Q: How does a binder hold a surface where small hydrophobic patches lie among charged side chains?

A: It has to cover the nonpolar atoms while leaving the charges with water or a partner. That is the problem posed by this site on the H/ACA ribonucleoprotein complex subunit 2-like protein from Papilio.

Q: The target sequence is: MGKVKQEPVEGNEQADTSVKGEPQNYDDKIEHCSVIAKPMAPKKLSKKIYKLIKKSSSHKNYIRNGLKIVQKQLRLGEKGIVVFAGDISPIEIMCHLPAVCEEKDVPYCYTPSRKDIGSAMGTMRGCIMVLIKEHEEYKDLYDEVKSEIKYLGHPL

The starting minibinder, our first parent sequence, is: SEYEKYFELEAMKKYEDDGKIYFVVLFKSRTDDREKMRRFARRVVEEIRREYPDAKILIKFYGDDPEINAYLRAN

Computed backbone of the complex, before any changes:
Amino acid sequence: MGKVKQEPVEGNEQADTSVKGEPQNYDDKIEHCSVIAKPMAPKKLSKKIYKLIKKSSSHKNYIRNGLKIVQKQLRLGEKGIVVFAGDISPIEIMCHLPAVCEEKDVPYCYTPSRKDIGSAMGTMRGCIMVLIKEHEEYKDLYDEVKSEIKYLGHPL
Amino acid sequence: SEYEKYFELEAMKKYEDDGKIYFVVLFKSRTDDREKMRRFARRVVEEIRREYPDAKILIKFYGDDPEINAYLRAN
Repeated sequence: MGKVKQEPVEGNEQADTSVKGEPQNYDDKIEHCSVIAKPMAPKKLSKKIYKLIKKSSSHKNYIRNGLKIVQKQLRLGEKGIVVFAGDISPIEIMCHLPAVCEEKDVPYCYTPSRKDIGSAMGTMRGCIMVLIKEHEEYKDLYDEVKSEIKYLGHPL
Repeated sequence: SEYEKYFELEAMKKYEDDGKIYFVVLFKSRTDDREKMRRFARRVVEEIRREYPDAKILIKFYGDDPEINAYLRAN
């Protein structure tokens, strides 16, 4: 049903003509994020993450989406990369999940927009979180994202 | 306390999931001094664990400069 979804940022909009109040740039999307949505992926990493989500979505069962499903996967000890949307409201429904990820040694970060996550998955709905599993067809991008996430904050 | 000029509490959330208690605590930091962050975060963990001895705790620091960003986990 959502397979006709256009990419949210790059393909259909022109920076010099887009003055209609649409959230076109990273900084505008960040303004809608909770302060507790840390670590937040920078613009360049966010784009890589959306590309990874798109690639993993073509492989059945290699991306899991939604609060209950991701919580269950973490509880069962499933590995992967977890991506949270920074604009979840209310964020209290999930803001403990970074601590669960730390407990399970699962790399994670936030990206600014649940709509961009949803668009990367090919759906018209926003997606508040995903668990991305490793696959040979996108392993290089997966490893690159995983490595870059490690550098988003200094471990004490 | 000596830490109050460096670290401002922005959020503290307690949550129960899968029979475990989780705390996620966010501080705004005016310093990138990792040793100060670590000492302060450990004191926060100790304060929380006096009431919740088995809590899983994630302390996060952020600031105006991304180089400040840091975290401490206590399992």

What kind of evidence is there?

A: The structures and the changes in binding are all predicted, not measured.

Q: What does A70R do to the binder?

A: Ala70, on its fourth strand, lies against target His154 and Leu156. With arginine there, predicted affinity falls. Arg70 reaches only the same partners, and binder Arg34 loses target His154, so the longer side chain may disturb its neighbours.

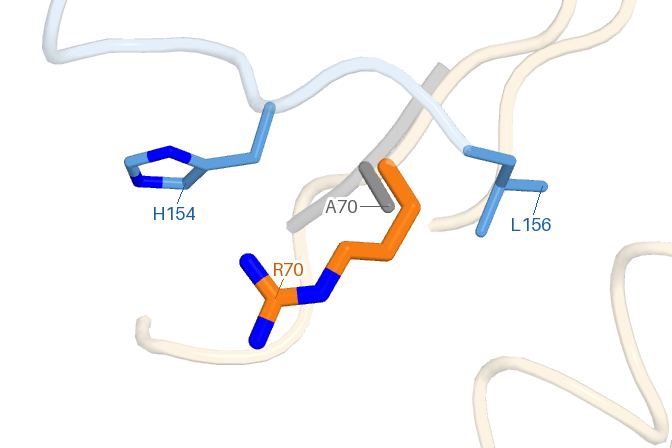
A70R beside target His154 and Leu156, with the old side chain gray, the new one orange and target residues blue. Only one of the repeated predictions is pictured each time, with dashes for its possible hydrogen bonds; the description keeps to bonds found in a majority of the models.

Q: What about K13H with V24W?

A: Lys13, on the first strand, forms a salt bridge with target Glu92 and touches Cys95; Val24, on the second, meets target Ile36 and His96. Predicted affinity falls sharply. His13 keeps only Cys95, and Trp24 trades His96 for Pro98. The lost charge pair or the bulky indole could be responsible.

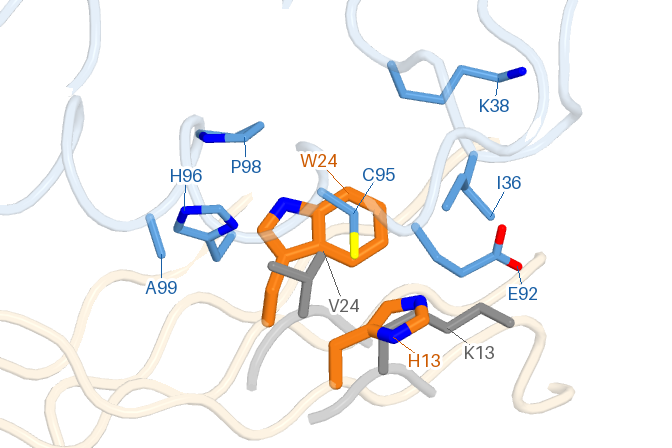
V24W and K13H among target Ile36, Glu92, Cys95, His96 and Pro98.

Q: And K56Y?

A: Lys56, on the third strand, rests against target Glu103. This mutation lowers predicted affinity. Tyrosine spreads over target Ala99, Glu102 and Glu103, but a positive charge probably suits this acidic patch better than broader coverage does.

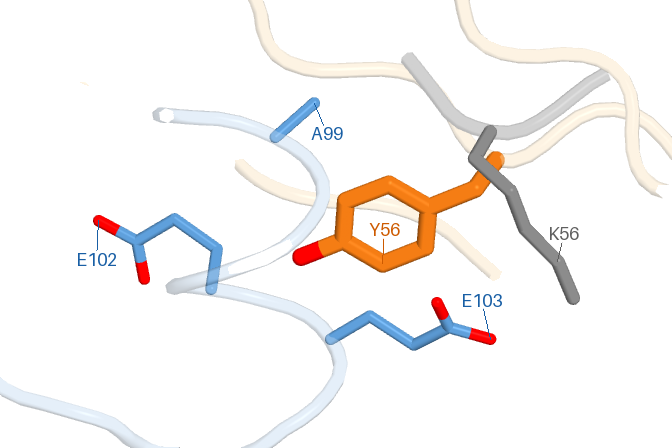
K56Y with target Ala99, Glu102 and Glu103.

Q: How does A11F fare?

A: Ala11, on the first strand, touches only target Ile36. Predicted affinity rises, and this variant becomes the parent sequence. Phe11 also reaches target Glu92 and Cys95, apparently filling space that alanine leaves empty. Binder Tyr15 gains a hydrogen bond to the Glu92 backbone, while binder Lys13 loses its salt bridge.

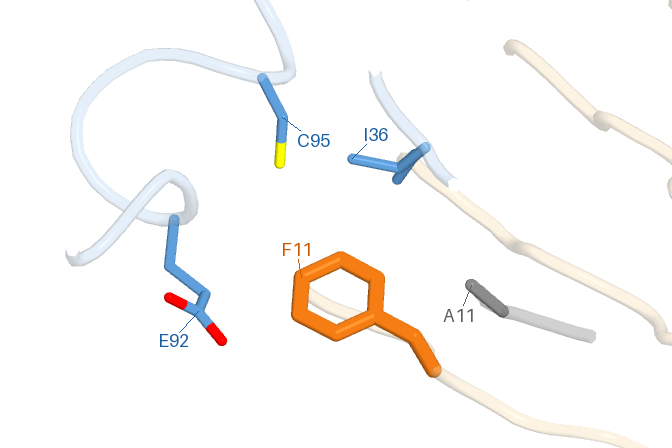
A11F with target Ile36, Glu92 and Cys95.

Q: What happens with K13H alone?

A: Lys13 now only grazes target Glu92. The result is a fall in predicted affinity. His13 is just as marginal, so its own contacts explain little. The effect may be indirect, since binder Phe11 loses target Glu92 and binder Val24 loses target Cys95.

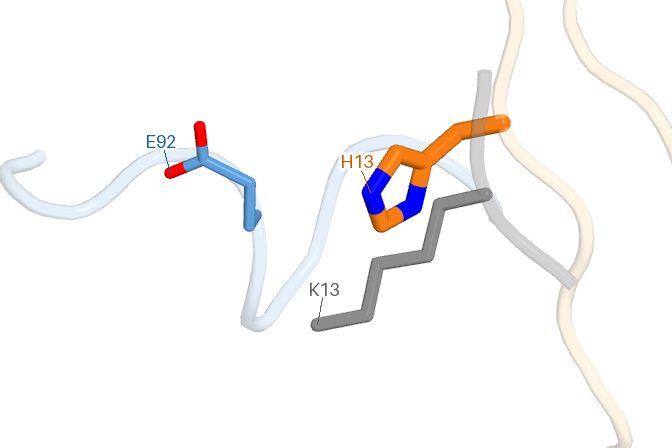
K13H near target Glu92.

Q: And M37S together with L58F?

A: Met37, on the second helix, contacts target Leu156; Leu58, on the third strand, contacts target Ala99. Predicted affinity drops steeply. Both contacts persist, and Phe58 adds target Pro98, so the contacts give no clear cause. Serine may cover the leucine poorly, or the ring may crowd the target helix.

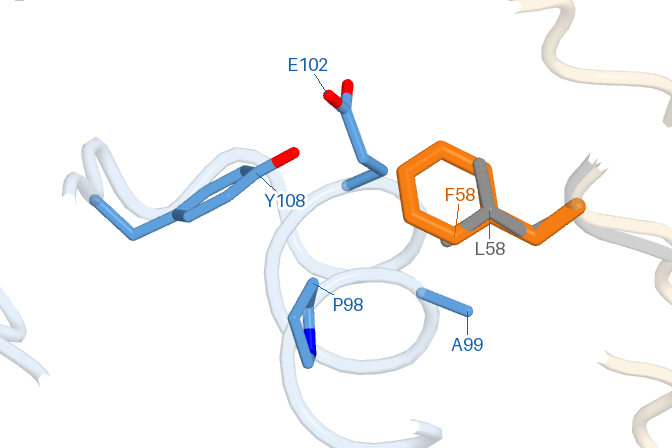
L58F with target Pro98, Ala99, Glu102 and Tyr108.

Q: What of Y15N with F61K?

A: Tyr15, on the first strand, hydrogen-bonds to the target's Glu92 backbone and lies over Cys95 and His96. Phe61, on the third, meets target Leu156. There is a large fall in predicted affinity. Asn15 retains only His96, and Lys61 finds no lasting partner. Either missing ring could matter.

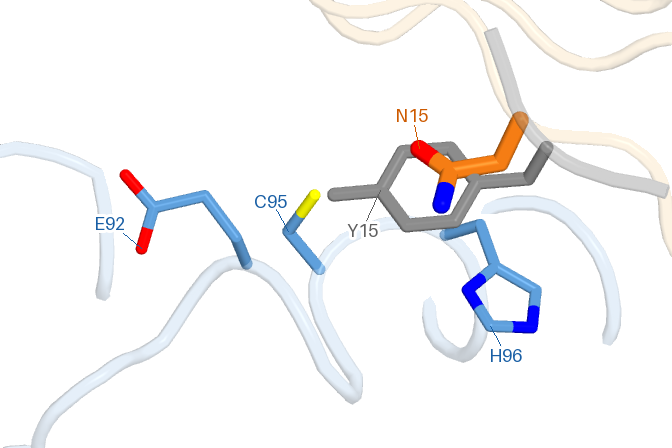
Y15N with target Glu92, Cys95 and His96.

Q: What does R34S do?

A: Arg34, on the second helix, hydrogen-bonds to the backbone of target Pro155 and leans on Leu156. Predicted affinity falls. Serine loses the bond and scarcely reaches Leu156, suggesting that this position needs length.

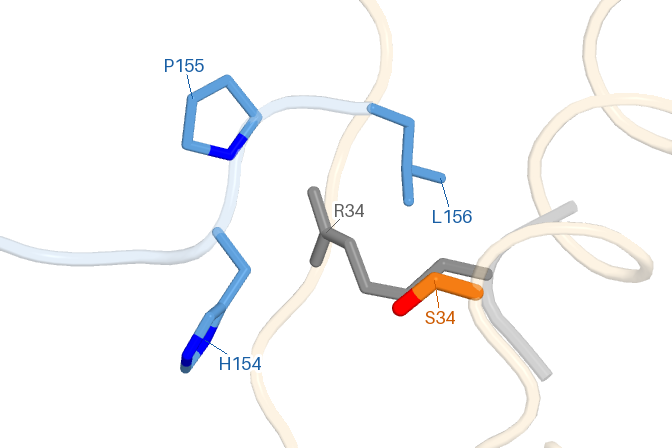
R34S with target His154, Pro155 and Leu156.

Q: And K56A?

A: In this parent sequence, Lys56 makes a salt bridge with target Glu103. Alanine sends predicted affinity far down. It has no stable target contact, and as with tyrosine, the missing charge is a likely cause. Binder Phe11 and Val24 also lose contacts.

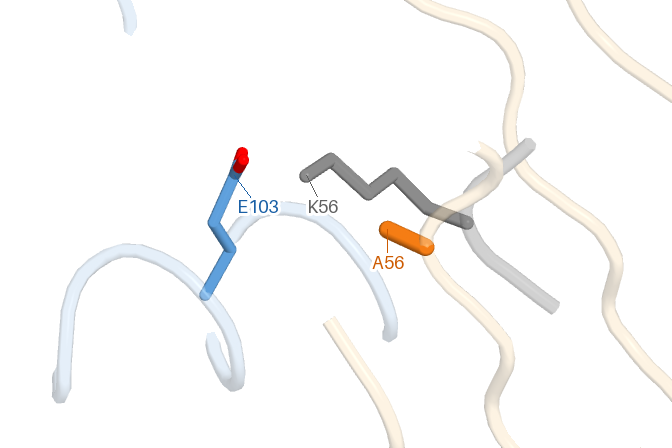
K56A beside target Glu103.

Q: How about K13G with L26Y?

A: Lys13 just brushes target Glu92, and Leu26, on the second strand, sits against target Ile36. Predicted affinity rises, so both mutations join A11F in the parent sequence. Gly13 has no steady partner and Tyr26 stays on Ile36, while binder Glu10 gains target Val35 and binder Tyr22 settles against target Glu103. The sheet may seat better, but neither mutation can be credited alone.

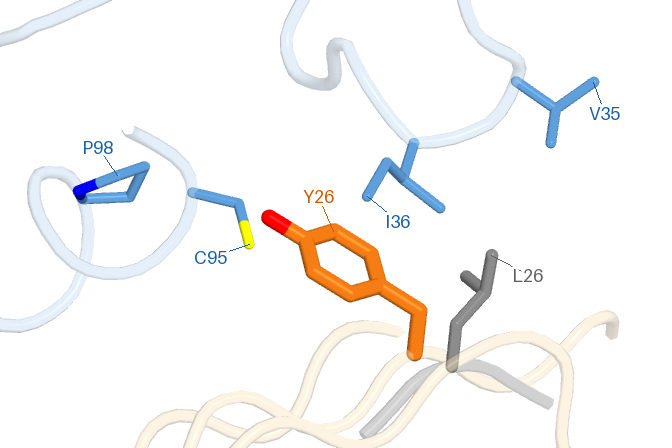
L26Y with target Val35, Ile36, Cys95 and Pro98.

Q: What does F11K change?

A: Phe11 spans target Ile36, Glu92 and Cys95. Predicted affinity holds about level, and the parent sequence keeps phenylalanine. Lys11 retains Ile36, loses Cys95 and forms a salt bridge with Glu92, which plausibly offsets the lost packing.

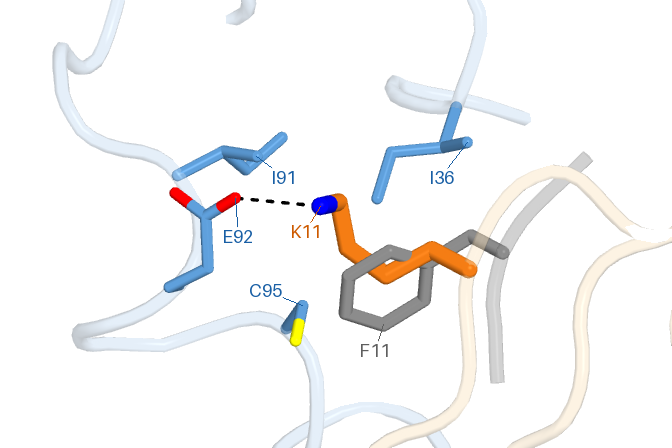
F11K with target Ile36, Ile91, Glu92 and Cys95.

Q: And F11Y with K60R?

A: Phe11 has those same partners, and Lys60, on the third strand, hydrogen-bonds to target Tyr108. The pair raises predicted affinity and is carried forward. Tyr11 preserves the ring's contacts; Arg60 keeps the bond and also lies along target Lys38 and Pro39. That added coverage may help, though the new hydroxyl could contribute too.

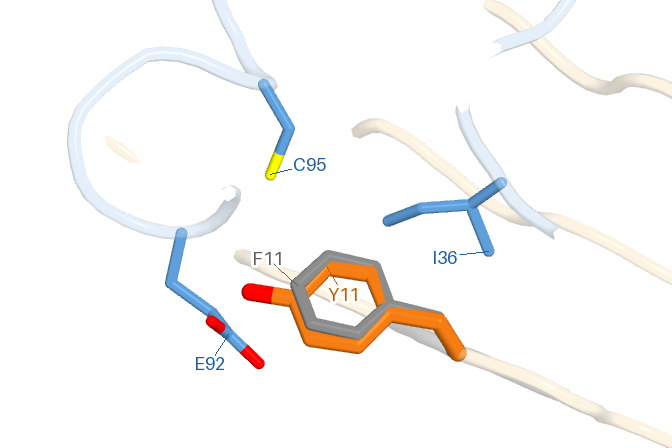
F11Y with target Ile36, Glu92 and Cys95.

Q: What follows from Y11H with R60K?

A: Tyr11 covers target Ile36, Glu92 and Cys95, while Arg60 engages target Lys38, Pro39 and Tyr108. Predicted affinity falls. His11 keeps the same partners, but Lys60 holds only Tyr108, and binder Tyr15 loses its bond to the Glu92 backbone. Reduced packing at either mutated site may be the cause.

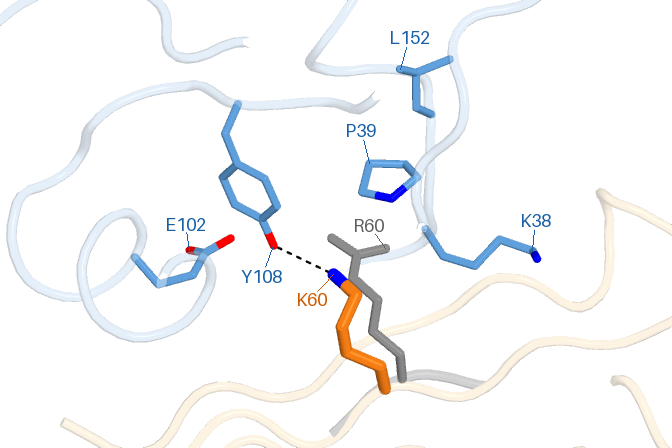
R60K with target Lys38, Pro39 and Tyr108.

Q: And Y26E with L72H?

A: Tyr26 touches target Ile36, and Leu72, on the fourth strand, touches target Leu156. Here predicted affinity falls a long way. Both contacts remain, and Glu26 even forms a salt bridge with target Lys38. Placing polar groups against hydrophobic side chains probably costs more than that bridge returns.

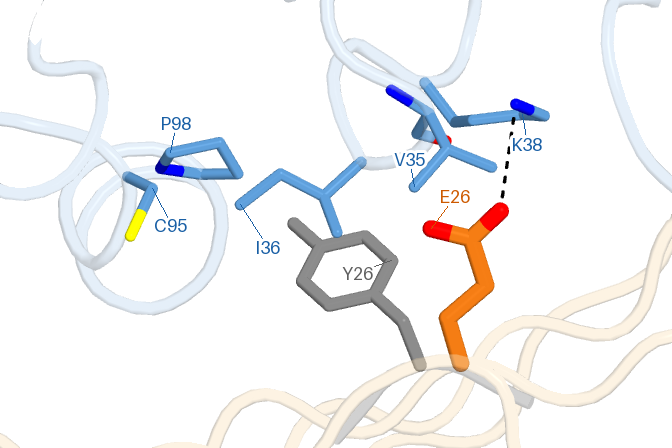
Y26E with target Val35, Ile36 and Lys38.

Q: What about R34K with R60M?

A: Arg34 now hydrogen-bonds to target His154 and rests on it and Leu156; Arg60 meets target Lys38, Pro39 and Tyr108. Predicted affinity is essentially unchanged, and the parent sequence stands. Lys34 keeps the packing without the bond, and Met60 touches only Lys38. Long side chains may matter more here than those hydrogen bonds, unless the mutations offset each other.

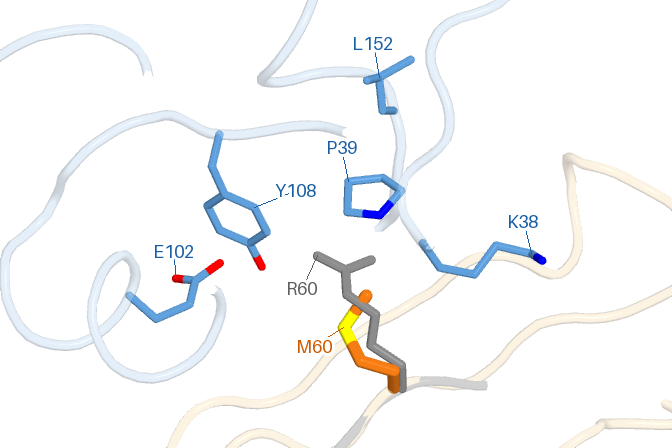
R60M with target Lys38, Pro39 and Tyr108.

Q: How does Y15T with Y62F fare?

A: Tyr15 bonds to the target's Glu92 backbone and covers Cys95 and His96; Tyr62, on the third strand, contacts target Val35 and Lys38. Predicted affinity hardly moves, and neither mutation is kept. Thr15 touches only His96, while Phe62 retains both partners. A new hydrogen bond from binder Asp17 to target His96 may compensate.

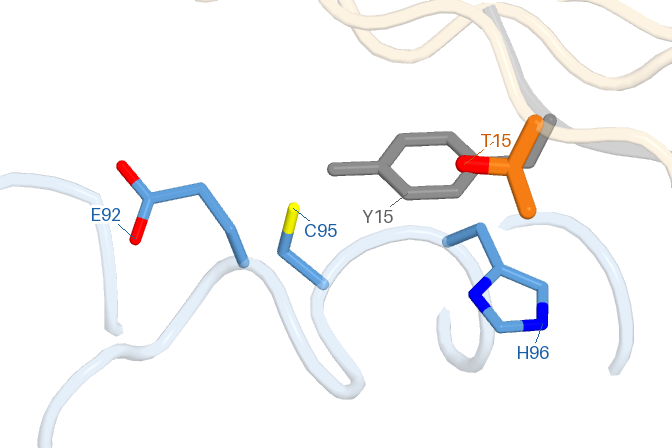
Y15T with target Glu92, Cys95 and His96.

Q: And Y11N with T31I?

A: Tyr11 lies across target Ile36, Glu92 and Cys95, whereas Thr31, in a binder loop, has no regular target contact. Predicted affinity falls. Asn11 reaches only Ile36, and Ile31 stays out of contact. The shorter side chain at position 11 is the likelier cause, though it is not isolated.

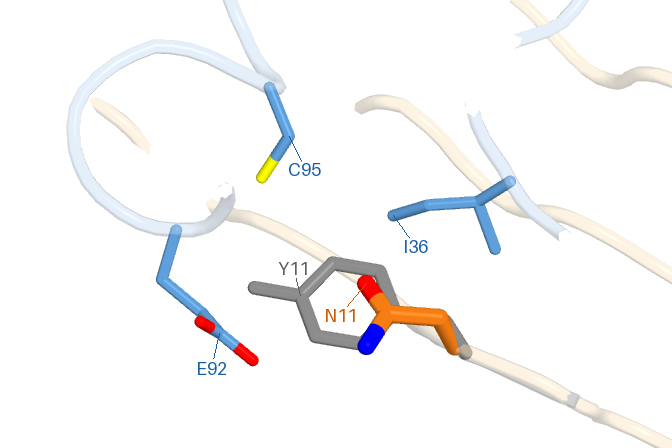
Y11N with target Ile36, Glu92 and Cys95.

Q: Which variant is best overall?

A: The one carrying A11Y, K13G, L26Y and K60R relative to the start. Its predicted affinity is far higher, and its interface is modelled with confidence.

Its sequence is: SEYEKYFELEYMGKYEDDGKIYFVVYFKSRTDDREKMRRFARRVVEEIRREYPDAKILIRFYGDDPEINAYLRAN

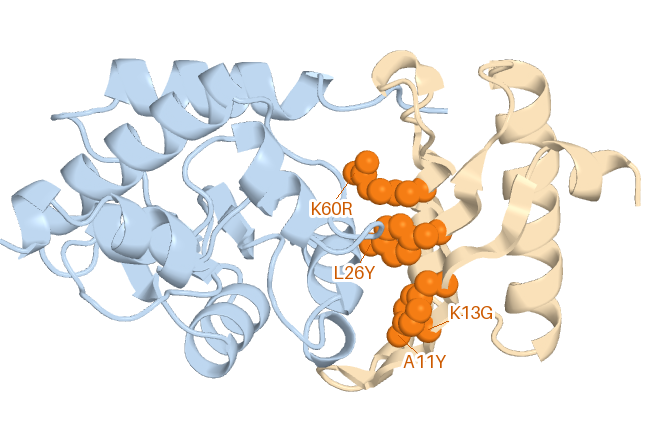
The final complex, with the target pale blue, the binder pale orange and side chains that differ from the start as orange spheres.

Q: What does this target want from a binder?

A: The predictions favor a side chain at binder position 11 that reaches from target Ile36 to Glu92: phenylalanine or tyrosine, with lysine about matching phenylalanine. They favor lysine at 56, facing target Glu103, and a long side chain such as arginine at 34, by the target's C-terminal tail. Gly13, Tyr26 and Arg60 in the binder are favored too, though only on the evidence of paired mutations.

The model also pairs the backbone of binder Tyr71 with that tail, and makes salt bridges from binder Asp17, Lys20 and Arg73 to target Arg75, Glu103 and Glu102 respectively, though no variant tests these.

The predictions disfavor histidine at binder position 13, arginine at 70 and loss of the charge at 56. Less certainly, they argue against large rings at 24 and 58, and against polar replacements for binder Met37, Phe61 and Leu72 around target Leu156 or an acid at 26 against target Ile36. An extra contact or salt bridge does not by itself ensure higher predicted affinity.